The target is GspS, the pilot lipoprotein of the type II secretion system in Enterobacterales. The site is mostly helical, mixing nonpolar and charged side chains, with a short polar loop alongside.

Target sequence: MGNKLNLLVRTTSLFLVVAMAGCQNPQLTERQKTMSLNEQYNQLASVVAATKYLKYKCSRSDLPADSVIMKTANRVAVQKGWHSLSTEELVKHSDDIYHRLTKDSTQEQIKCNDFNRQLRKFINEL

The binder is a nanobody, numbered sequentially along its chain rather than by an antibody scheme.

Starting sequence: QVQLQESGGGLVQPGGSLRLSCAASGSISSIFNMGWYRQVPGKERELVATIYPFGLRLFADSARGRFTISRGNAKNTVYLQMNNLKPEDTAVYYCWSRELTGSGRETWGQGTQVTVSS

This is the structural model for those sequences.
């Protein structure tokens, strides 16, 4: 167990985030491990979809190919202890979420600004 | 049809906190995202925060860092936790939802007053 998630609940993922990071414990890690498979797909797929939104709708053409984004998402999943995800299902979920984001009439600039902020850590791993 | 009912507004001192709740009823399976807008008399409604079905959130700059938005367990209730309130946060706060299909029909609650004053 080489991960130094000291004290439970870091990232914020948190779980919803809640869970786990910081404290010991281990609380964040346990919660991540106990999320249902559907919740794992939905959380990870939303990160992929929002990253693609940045790339295609927010002029972030510096972001890499969709396959690199997906590969990074799979690596993050493994780091969270999520070992049962199917890449094919993750692609399907992320495409659905992406299309819903493009149909949402909230101003594009608000989406671009907040996705850039929320995804900074994920983008740094690309 | 979707109906939205807000609660939790009130009077609070600067620096205080309030938690607003919005319960959705009716055709709730048609809802894509929900959130909160606010309105000072004489001005247009402005975004405060929204939440998408999978946990991504949007915030106006005035709210980011001080407010959080979440859904309840059954996904038909949305909460706005407002911390470190300032007099400029005084407004009527409206729950809002947008449908998944069609033109994205919006539904608004009746509003709840938040007043921040000494």
């Amino acid at each position: 167990m080489g991960n130094k998630l000291n004290l439970l609940v870091r990232t914020t993922s948190l779980f919803l985030v809640v869970a786990m990071a910081g404290c010991q414990n281990p609380q964040l890690t346990e919660r991540q491990k106990t999320m249902s498979l559907n919740e794992q797909y939905n959380q990870l797929a939303s990160v992929v979809a929002a990253t693609k939104y940045l790339k295609y709708k927010c002029s972030r053409s510096d972001l890499p190919a969709d396959s690199v984004i997906m590969k990074t998402a799979n690596r993050v999943a493994v780091q969270k202890g999520w070992h049962s995800l199917s890449t094919e299902e993750l692609v399907k979920h992320s495409d659905d979420i992406y299309h819903r984001l493009t149909k949402d009439s909230t101003q594009e600039q608000i989406k671009c600004n907040d996705f850039n902020r929320q995804l900074r850590k994920f983008i740094n791993e690309l | 049809q979707v109906q939205l009912q807000e609660s939790g507004g009130g009077l609070v001192q600067p620096g205080g906190s309030l938690r607003l709740s919005c319960a959705a009823s009716g055709s709730i399976s048609s809802i894509f995202n929900m959130g909160w807008y606010r309105q000072v008399p004489g001005k247009e409604r402005e975004l405060v925060a929204t939440i998408y079905p999978f946990g991504l959130r949007l915030f106006a700059d005035s709210a980011r860092g001080r407010f959080t938005i979440s859904r309840g367990n059954a996904k038909n209730t949305v909460y706005l936790q407002m911390n470190n309130l300032k007099p400029e946060d005084t407004a009527v706060y409206y729950c809002w939802s947008r449908e998944l299909t069609g033109s994205g029909r919006e539904t608004w609650g009746q509003g709840t007053q938040v007043t921040v004053s000494s």

At the outset, the binder's CDR2 loop lays Y52, F54, L56 and L58 against a surface that includes target S46, I97, L101, I110 and F115. Binder residues from all three CDRs meet target D104 in the polar loop. All structures and outcomes here are computed, from models judged where the two proteins meet, and none is measured. Each mutant is built on, and compared with, the best design so far, called the working design.

Q: How does Y to N at position 52 alter the way the binder recognises the target?

A: Predicted recognition is far worse. The CDR2 tyrosine rests against target L101, D104 and F115 and hydrogen bonds to D104, whereas the mutant has no reliable placement. Asparagine is probably too short to do both jobs.

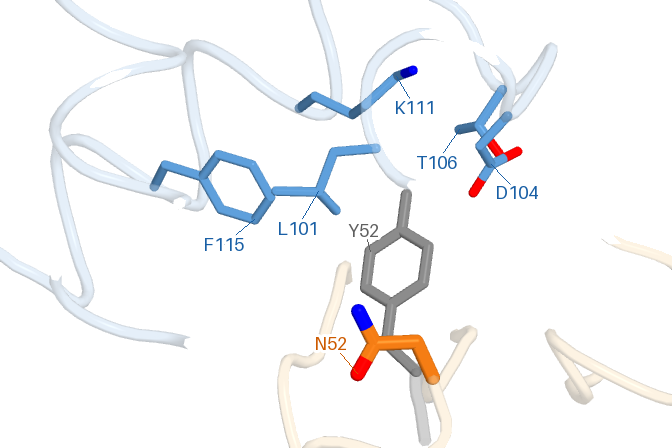
Y to N at position 52, overlaid on the earlier pose near target L101, D104 and F115, with the old side chain gray, the new one orange and target residues blue. The close-ups each come from a single predicted structure, whose polar contacts are dashed; the text goes by what most predictions agree on, which may be fewer bonds.

Q: Does N to H at position 33 reduce how well the binder holds onto the target?

A: No, the modelled hold becomes much firmer, and this becomes the working design. Both CDR1 side chains hydrogen bond to target D104. The pose shifts, bringing binder L56 against target A50 and taking binder Y52 off target F115. The gain may come from this reseating.

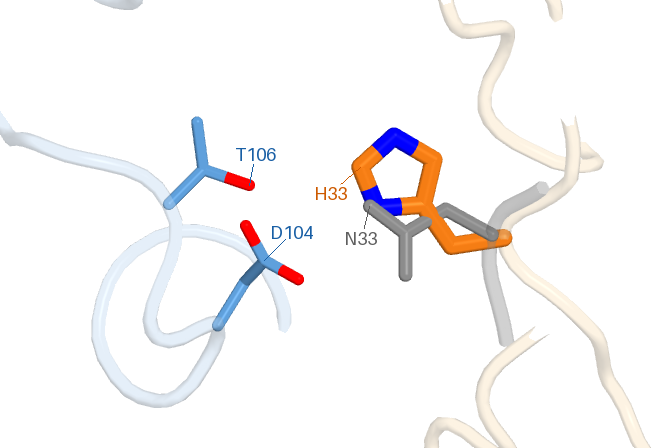
N to H at position 33, beside target D104 and T106.

Q: Would skipping the mutant with L to F at position 56, R to T at position 57 and L to R at position 100 mean missing a better binder?

A: No, predicted binding declines sharply. Binder F56 reaches additional target residues, V47, Q118 and L119, and T57 keeps the backbone hydrogen bond to target Q118. However, the new CDR3 arginine trades a backbone hydrogen bond to target R100 for a like-charge encounter with it. The pose shifts and binder R98 loses its salt bridge to target D104, so electrostatic costs may outweigh the added packing.

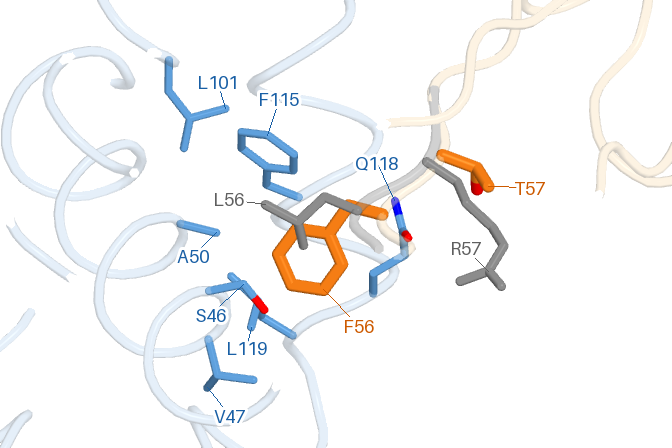
L to F at position 56 and R to T at position 57, near target V47, A50, F115 and Q118.

Q: What does R to V at position 57 do to target engagement?

A: Much weaker engagement is expected. This CDR2 position loses its backbone hydrogen bond to target Q118, and valine only grazes target S46. In the shifted pose, binder R98 also lets go of target D104 and S105. A side chain can apparently matter even where the backbone makes the contact.

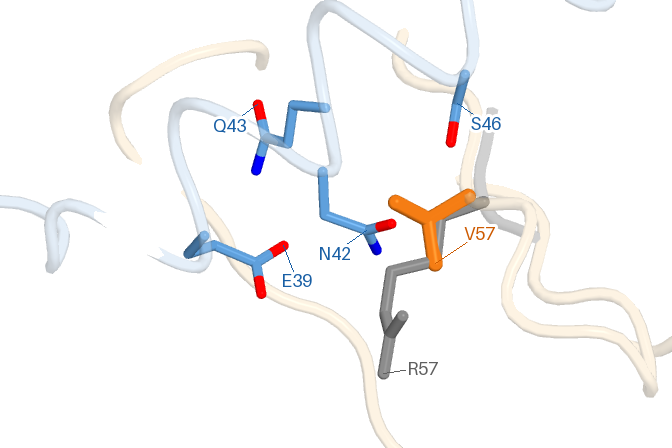
R to V at position 57, with the old binder overlaid on the new pose near target N42, Q43 and S46.

Q: Quick check on F to Y at position 54, L to V at position 58 and F to Y at position 59: gain, loss or wash?

A: A large predicted loss, with no dependable pose. Before mutation, binder F54 lies against target S46, I97 and L101, L58 against target T106, I110, K111 and F115, and the F59 backbone bonds to target D114. Added hydroxyls or a shorter side chain could disturb this CDR2 surface, but their effects cannot be separated.

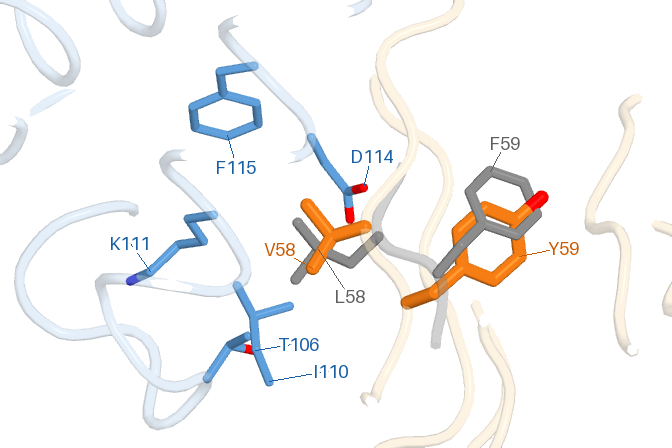
L to V at position 58 and F to Y at position 59, near target I110, D114 and F115.

Q: How does R to E at position 98 change recognition?

A: Recognition worsens greatly in the model. This CDR3 position keeps a hydrogen bond to target S105, but its salt bridge to target D104 gives way to two neighbouring negative charges. Binder L56 also swaps target A50 for Q118. The charge reversal is the likely cost in this setting.

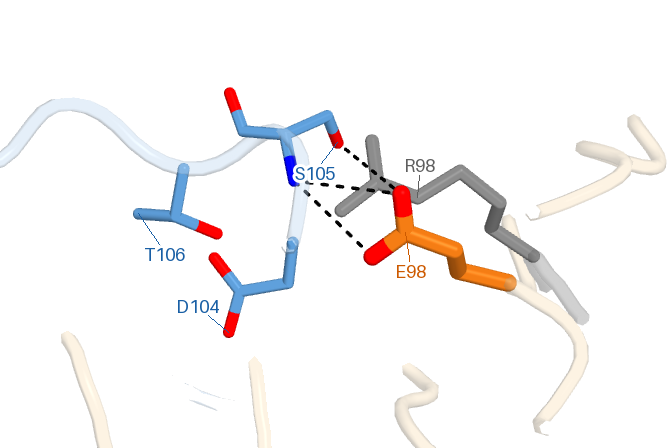
R to E at position 98, beside target D104, S105 and T106.

Q: Does F to V at position 54 loosen the binder's hold?

A: Yes, the predicted hold is greatly reduced, and the binder finds no convincing position. Valine is still nonpolar, but probably cannot span target S46, I97 and L101 as the ring does.

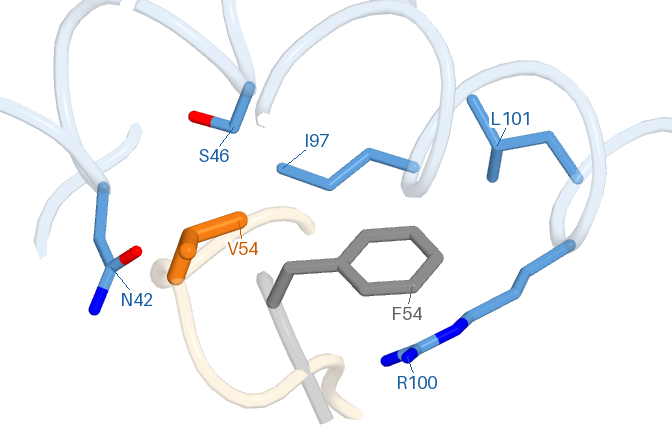
F to V at position 54, near target S46, I97 and L101.

Q: Would passing over L to S at position 58, R to T at position 98 and T to E at position 101 mean missing an improvement?

A: No, computed binding falls steeply and the pose is uncertain. Serine removes most of the side chain that meets target I110 and F115, and threonine cannot form a salt bridge with target D104. Binder T101, in CDR3, only brushes target R100 to begin with, so the other two mutations are likelier culprits.

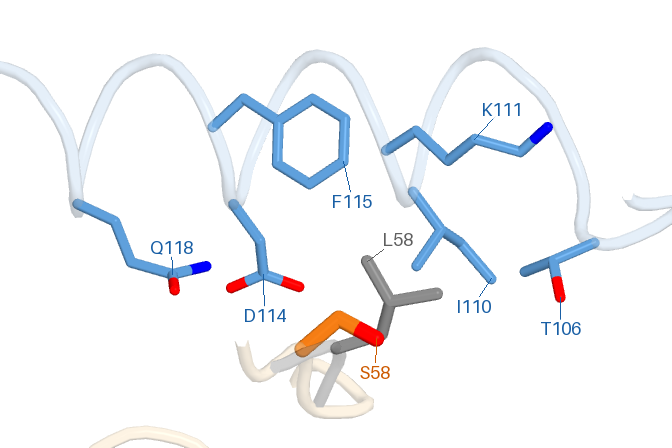
L to S at position 58, overlaid on the earlier pose near target I110, K111 and F115.

Q: What follows for engagement from H to Y at position 33, L to H at position 58 and R to Q at position 98?

A: Probably far weaker engagement, as the model settles on no clear pose. Two binder partners of target D104 change at once, and a polar ring replaces the leucine against target I110 and F115. Any of these could contribute.

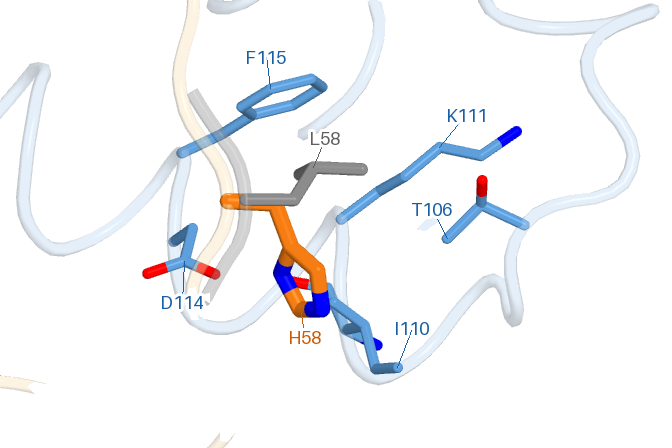
L to H at position 58, overlaid on the earlier pose near target T106, I110 and F115.

Q: Gain, loss or wash for R to T at position 57, L to R at position 58 and R to E at position 98?

A: A heavy computed loss, with no trustworthy placement. The glutamate is already costly alone on this working design. Arginine at position 58 would also bring a positive charge to a largely nonpolar patch bordered by target K111.

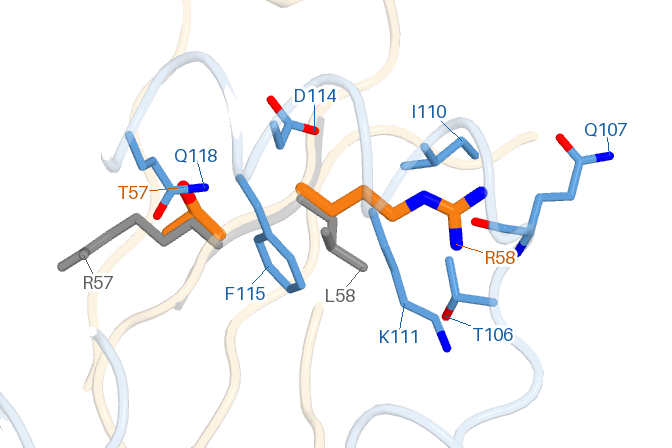
L to R at position 58 and R to T at position 57, overlaid on the earlier pose near target I110, K111, F115 and Q118.

Q: How do L to D at position 58, R to H at position 98 and T to N at position 101 affect recognition?

A: Predicted recognition is much poorer, and the complex cannot be placed with confidence. Aspartate would put a charge against target I110 and F115, near acidic D114. Histidine, shorter and mostly neutral, is unlikely to replace the salt bridge to target D104. Neither mutation is isolated here.

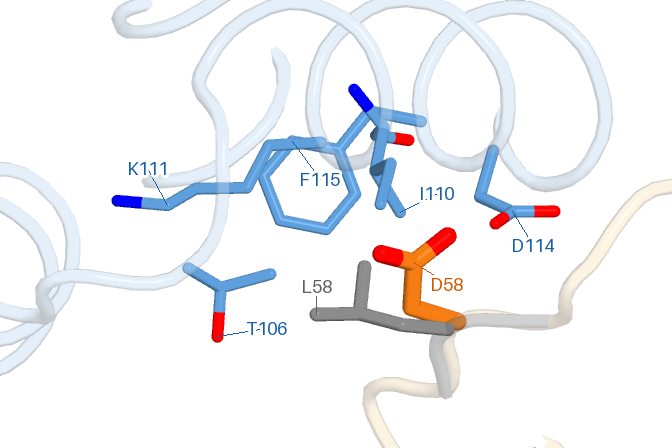
L to D at position 58, overlaid on the earlier pose near target I110, D114 and F115.

Q: Do L to F at position 56, R to E at position 98 and L to R at position 100 weaken the hold?

A: No, the predicted hold becomes firmer, and all three enter the working design. Binder F56 gives up target L101 but adds V47, Q118 and L119 while keeping S46, A50 and F115. Binder E98 remains near the like charge of target D104, yet now hydrogen bonds to both the backbone and side chain of target S105. Binder R100 retains the backbone hydrogen bond to target R100. Elsewhere, binder F32 gains target L101 and D104, while H33 loses its bond to target D104.

Each of these mutations has appeared in a losing mutant, so the benefit seems to depend on the combination.

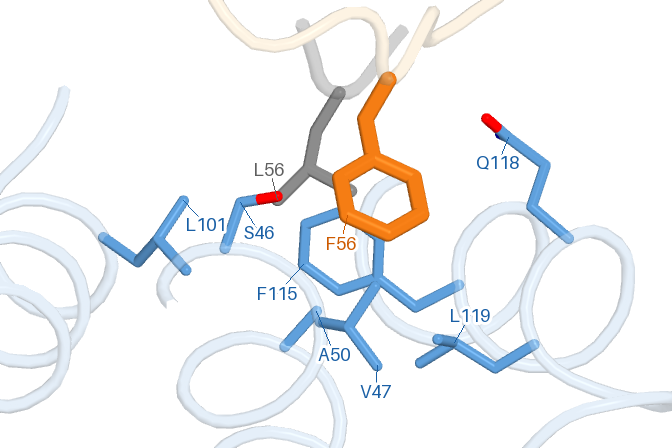
L to F at position 56, among target V47, A50, F115, Q118 and L119.

Q: Would leaving out Y to F at position 52, L to I at position 58 and R to L at position 100 mean overlooking a better binder?

A: No, modelled binding drops a long way. Binder F52 keeps its packing but lacks the hydroxyl that bonds to target D104. I58 no longer reaches target F115, and binder L100 merely leans on target R100. Framework L47 also loses target I110. Binder H33 regains its bond to target D104, which apparently does not compensate.

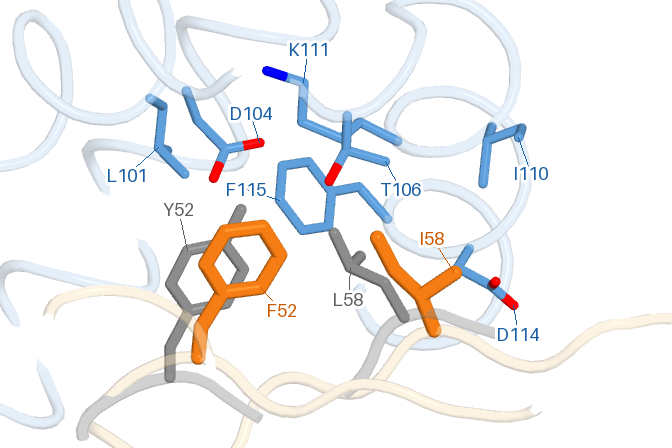
L to I at position 58 and Y to F at position 52, near target D104, I110 and F115.

Q: What is the consequence of R to T at position 57 alone?

A: Engagement is predicted to stay about the same, and the working design keeps its arginine. The backbone hydrogen bond to target Q118 survives, so the long, charged side chain seems dispensable. The contacts do not explain why threonine preserves this bond when similarly shaped valine, in an earlier design, does not.

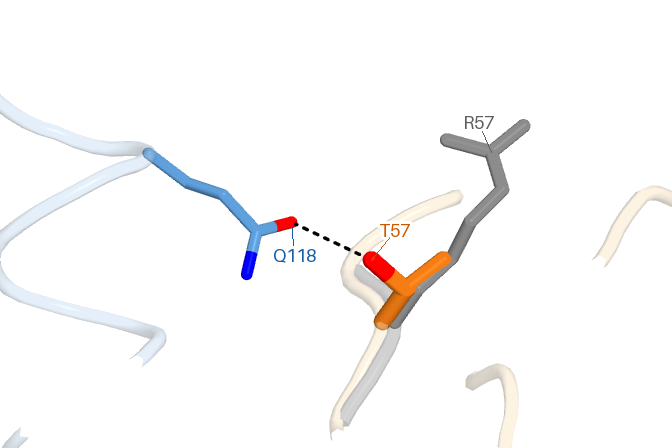
R to T at position 57, beside target Q118.

Q: And F to Y at position 32, F to A at position 54 and T to V at position 101: gain, loss or wash?

A: A large loss in the model. In CDR1, Y32 keeps target R100 and D104 but loses L101. Binder A54 loses target I97 and only skims N42, Q43 and S46, while V101 makes no lasting contact. Losing the ring at position 54 is a plausible cause, consistent with the earlier valine, though it is not isolated.

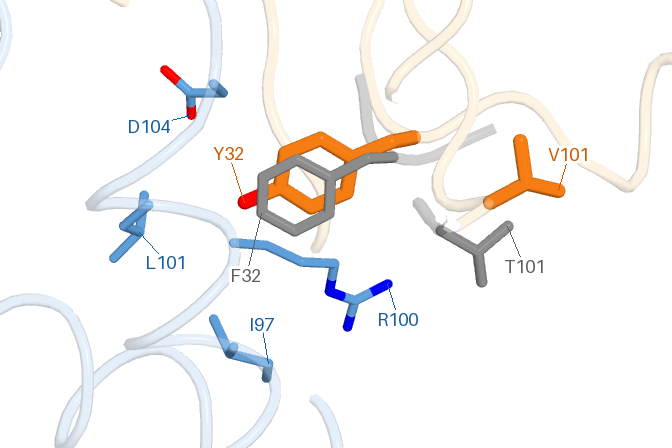
F to Y at position 32 and T to V at position 101, near target R100, L101 and D104.

Q: How does F to A at position 56 alter recognition?

A: Computed recognition deteriorates badly. The ring covers target S46, V47, A50, F115, Q118 and L119, whereas alanine hardly reaches F115 and Q118. This single mutation suggests that the patch needs filling with nonpolar bulk.

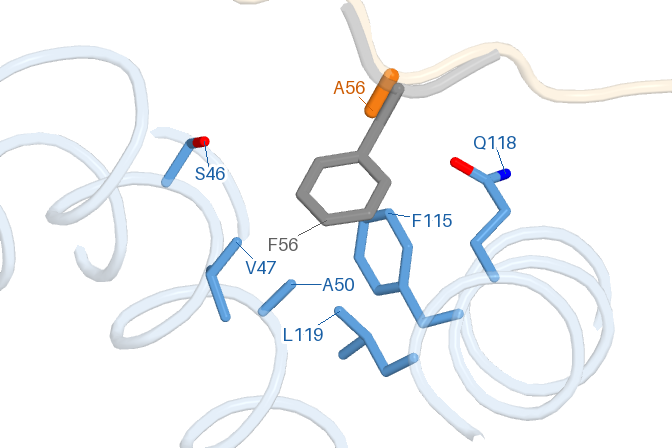
F to A at position 56, among target V47, A50, F115 and L119.

Q: Does Y to R at position 52 reduce the hold on the target?

A: Yes, the expected hold is far weaker. Arginine forms a salt bridge with target D114, but in a different pose, without the tyrosine's contacts to target L101, F115 and D104. The new charge pair seems a poor trade for the ring and its hydroxyl.

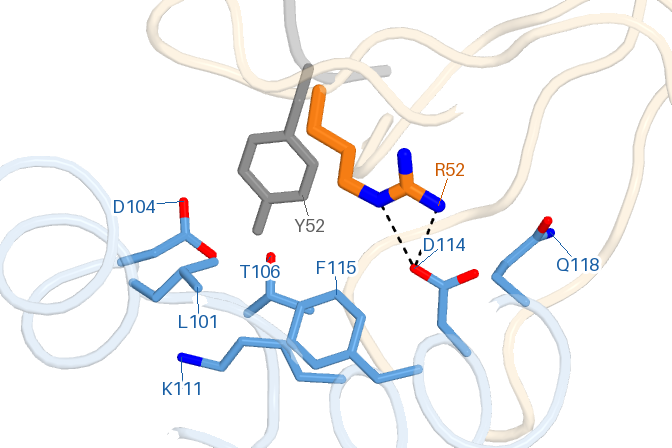
Y to R at position 52, near target L101, D104, D114 and F115.

Q: Would omitting H to Q at position 33, P to S at position 53 and R to T at position 57 mean missing a better binder?

A: Yes, it is predicted to bind better, and all three mutations are kept. Binder Q33 hydrogen bonds to target D104, which the histidine by now scarcely touches. Position 53 makes no steady contact before or after, and T57 keeps the backbone bond to target Q118. Binder Y52 gains a hydrogen bond to target T106, while F56 leaves target S46. Since T57 alone changes little, the gain probably involves the restored bond, a CDR2 loop freed from proline, or both.

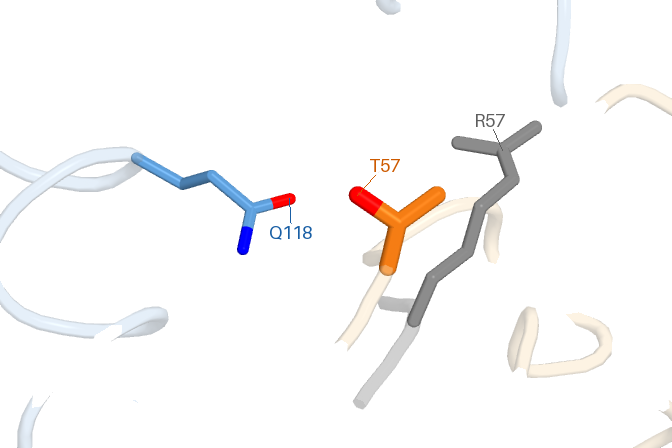
R to T at position 57, next to target Q118.

This last working design is the best overall, with a confidently modelled interface and much better predicted binding than the start. It differs by Q33, S53, F56, T57, E98 and R100.

Final sequence: QVQLQESGGGLVQPGGSLRLSCAASGSISSIFQMGWYRQVPGKERELVATIYSFGFTLFADSARGRFTISRGNAKNTVYLQMNNLKPEDTAVYYCWSEERTGSGRETWGQGTQVTVSS

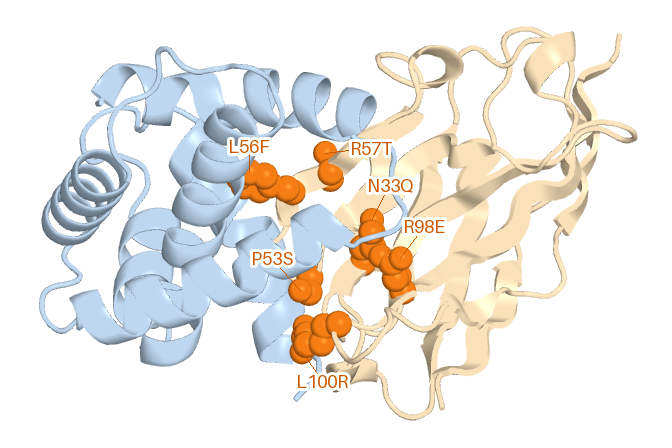
The final complex, with the target pale blue, the binder pale orange and side chains that differ from the start as orange spheres.

Q: What does this target want from a binder?

A: The predictions favor a nonpolar CDR2 face. That means tyrosine at position 52, packing on target L101 and F115 and bonding to D104, phenylalanine at 54 against target I97, and a bulky side chain such as phenylalanine at 56 over target V47, A50 and L119. They also favor leucine at 58 against target I110 and F115, although it is only ever replaced alongside other mutations.

Around this face, the models favor a hydrogen bond donor at position 33 for target D104, and arginine or threonine at 57 to preserve the backbone bond to target Q118. The binder's F59 backbone and framework R64 hold target D114 in the final model. Position 98 depends on context: arginine pairs with target D104, while glutamate, bonded to target S105, fares well only together with binder F56 and R100.

The predictions argue against shrinking the rings at positions 52, 54 and 56, valine at 57, arginine at 52, and reversing the charge at 98 on its own.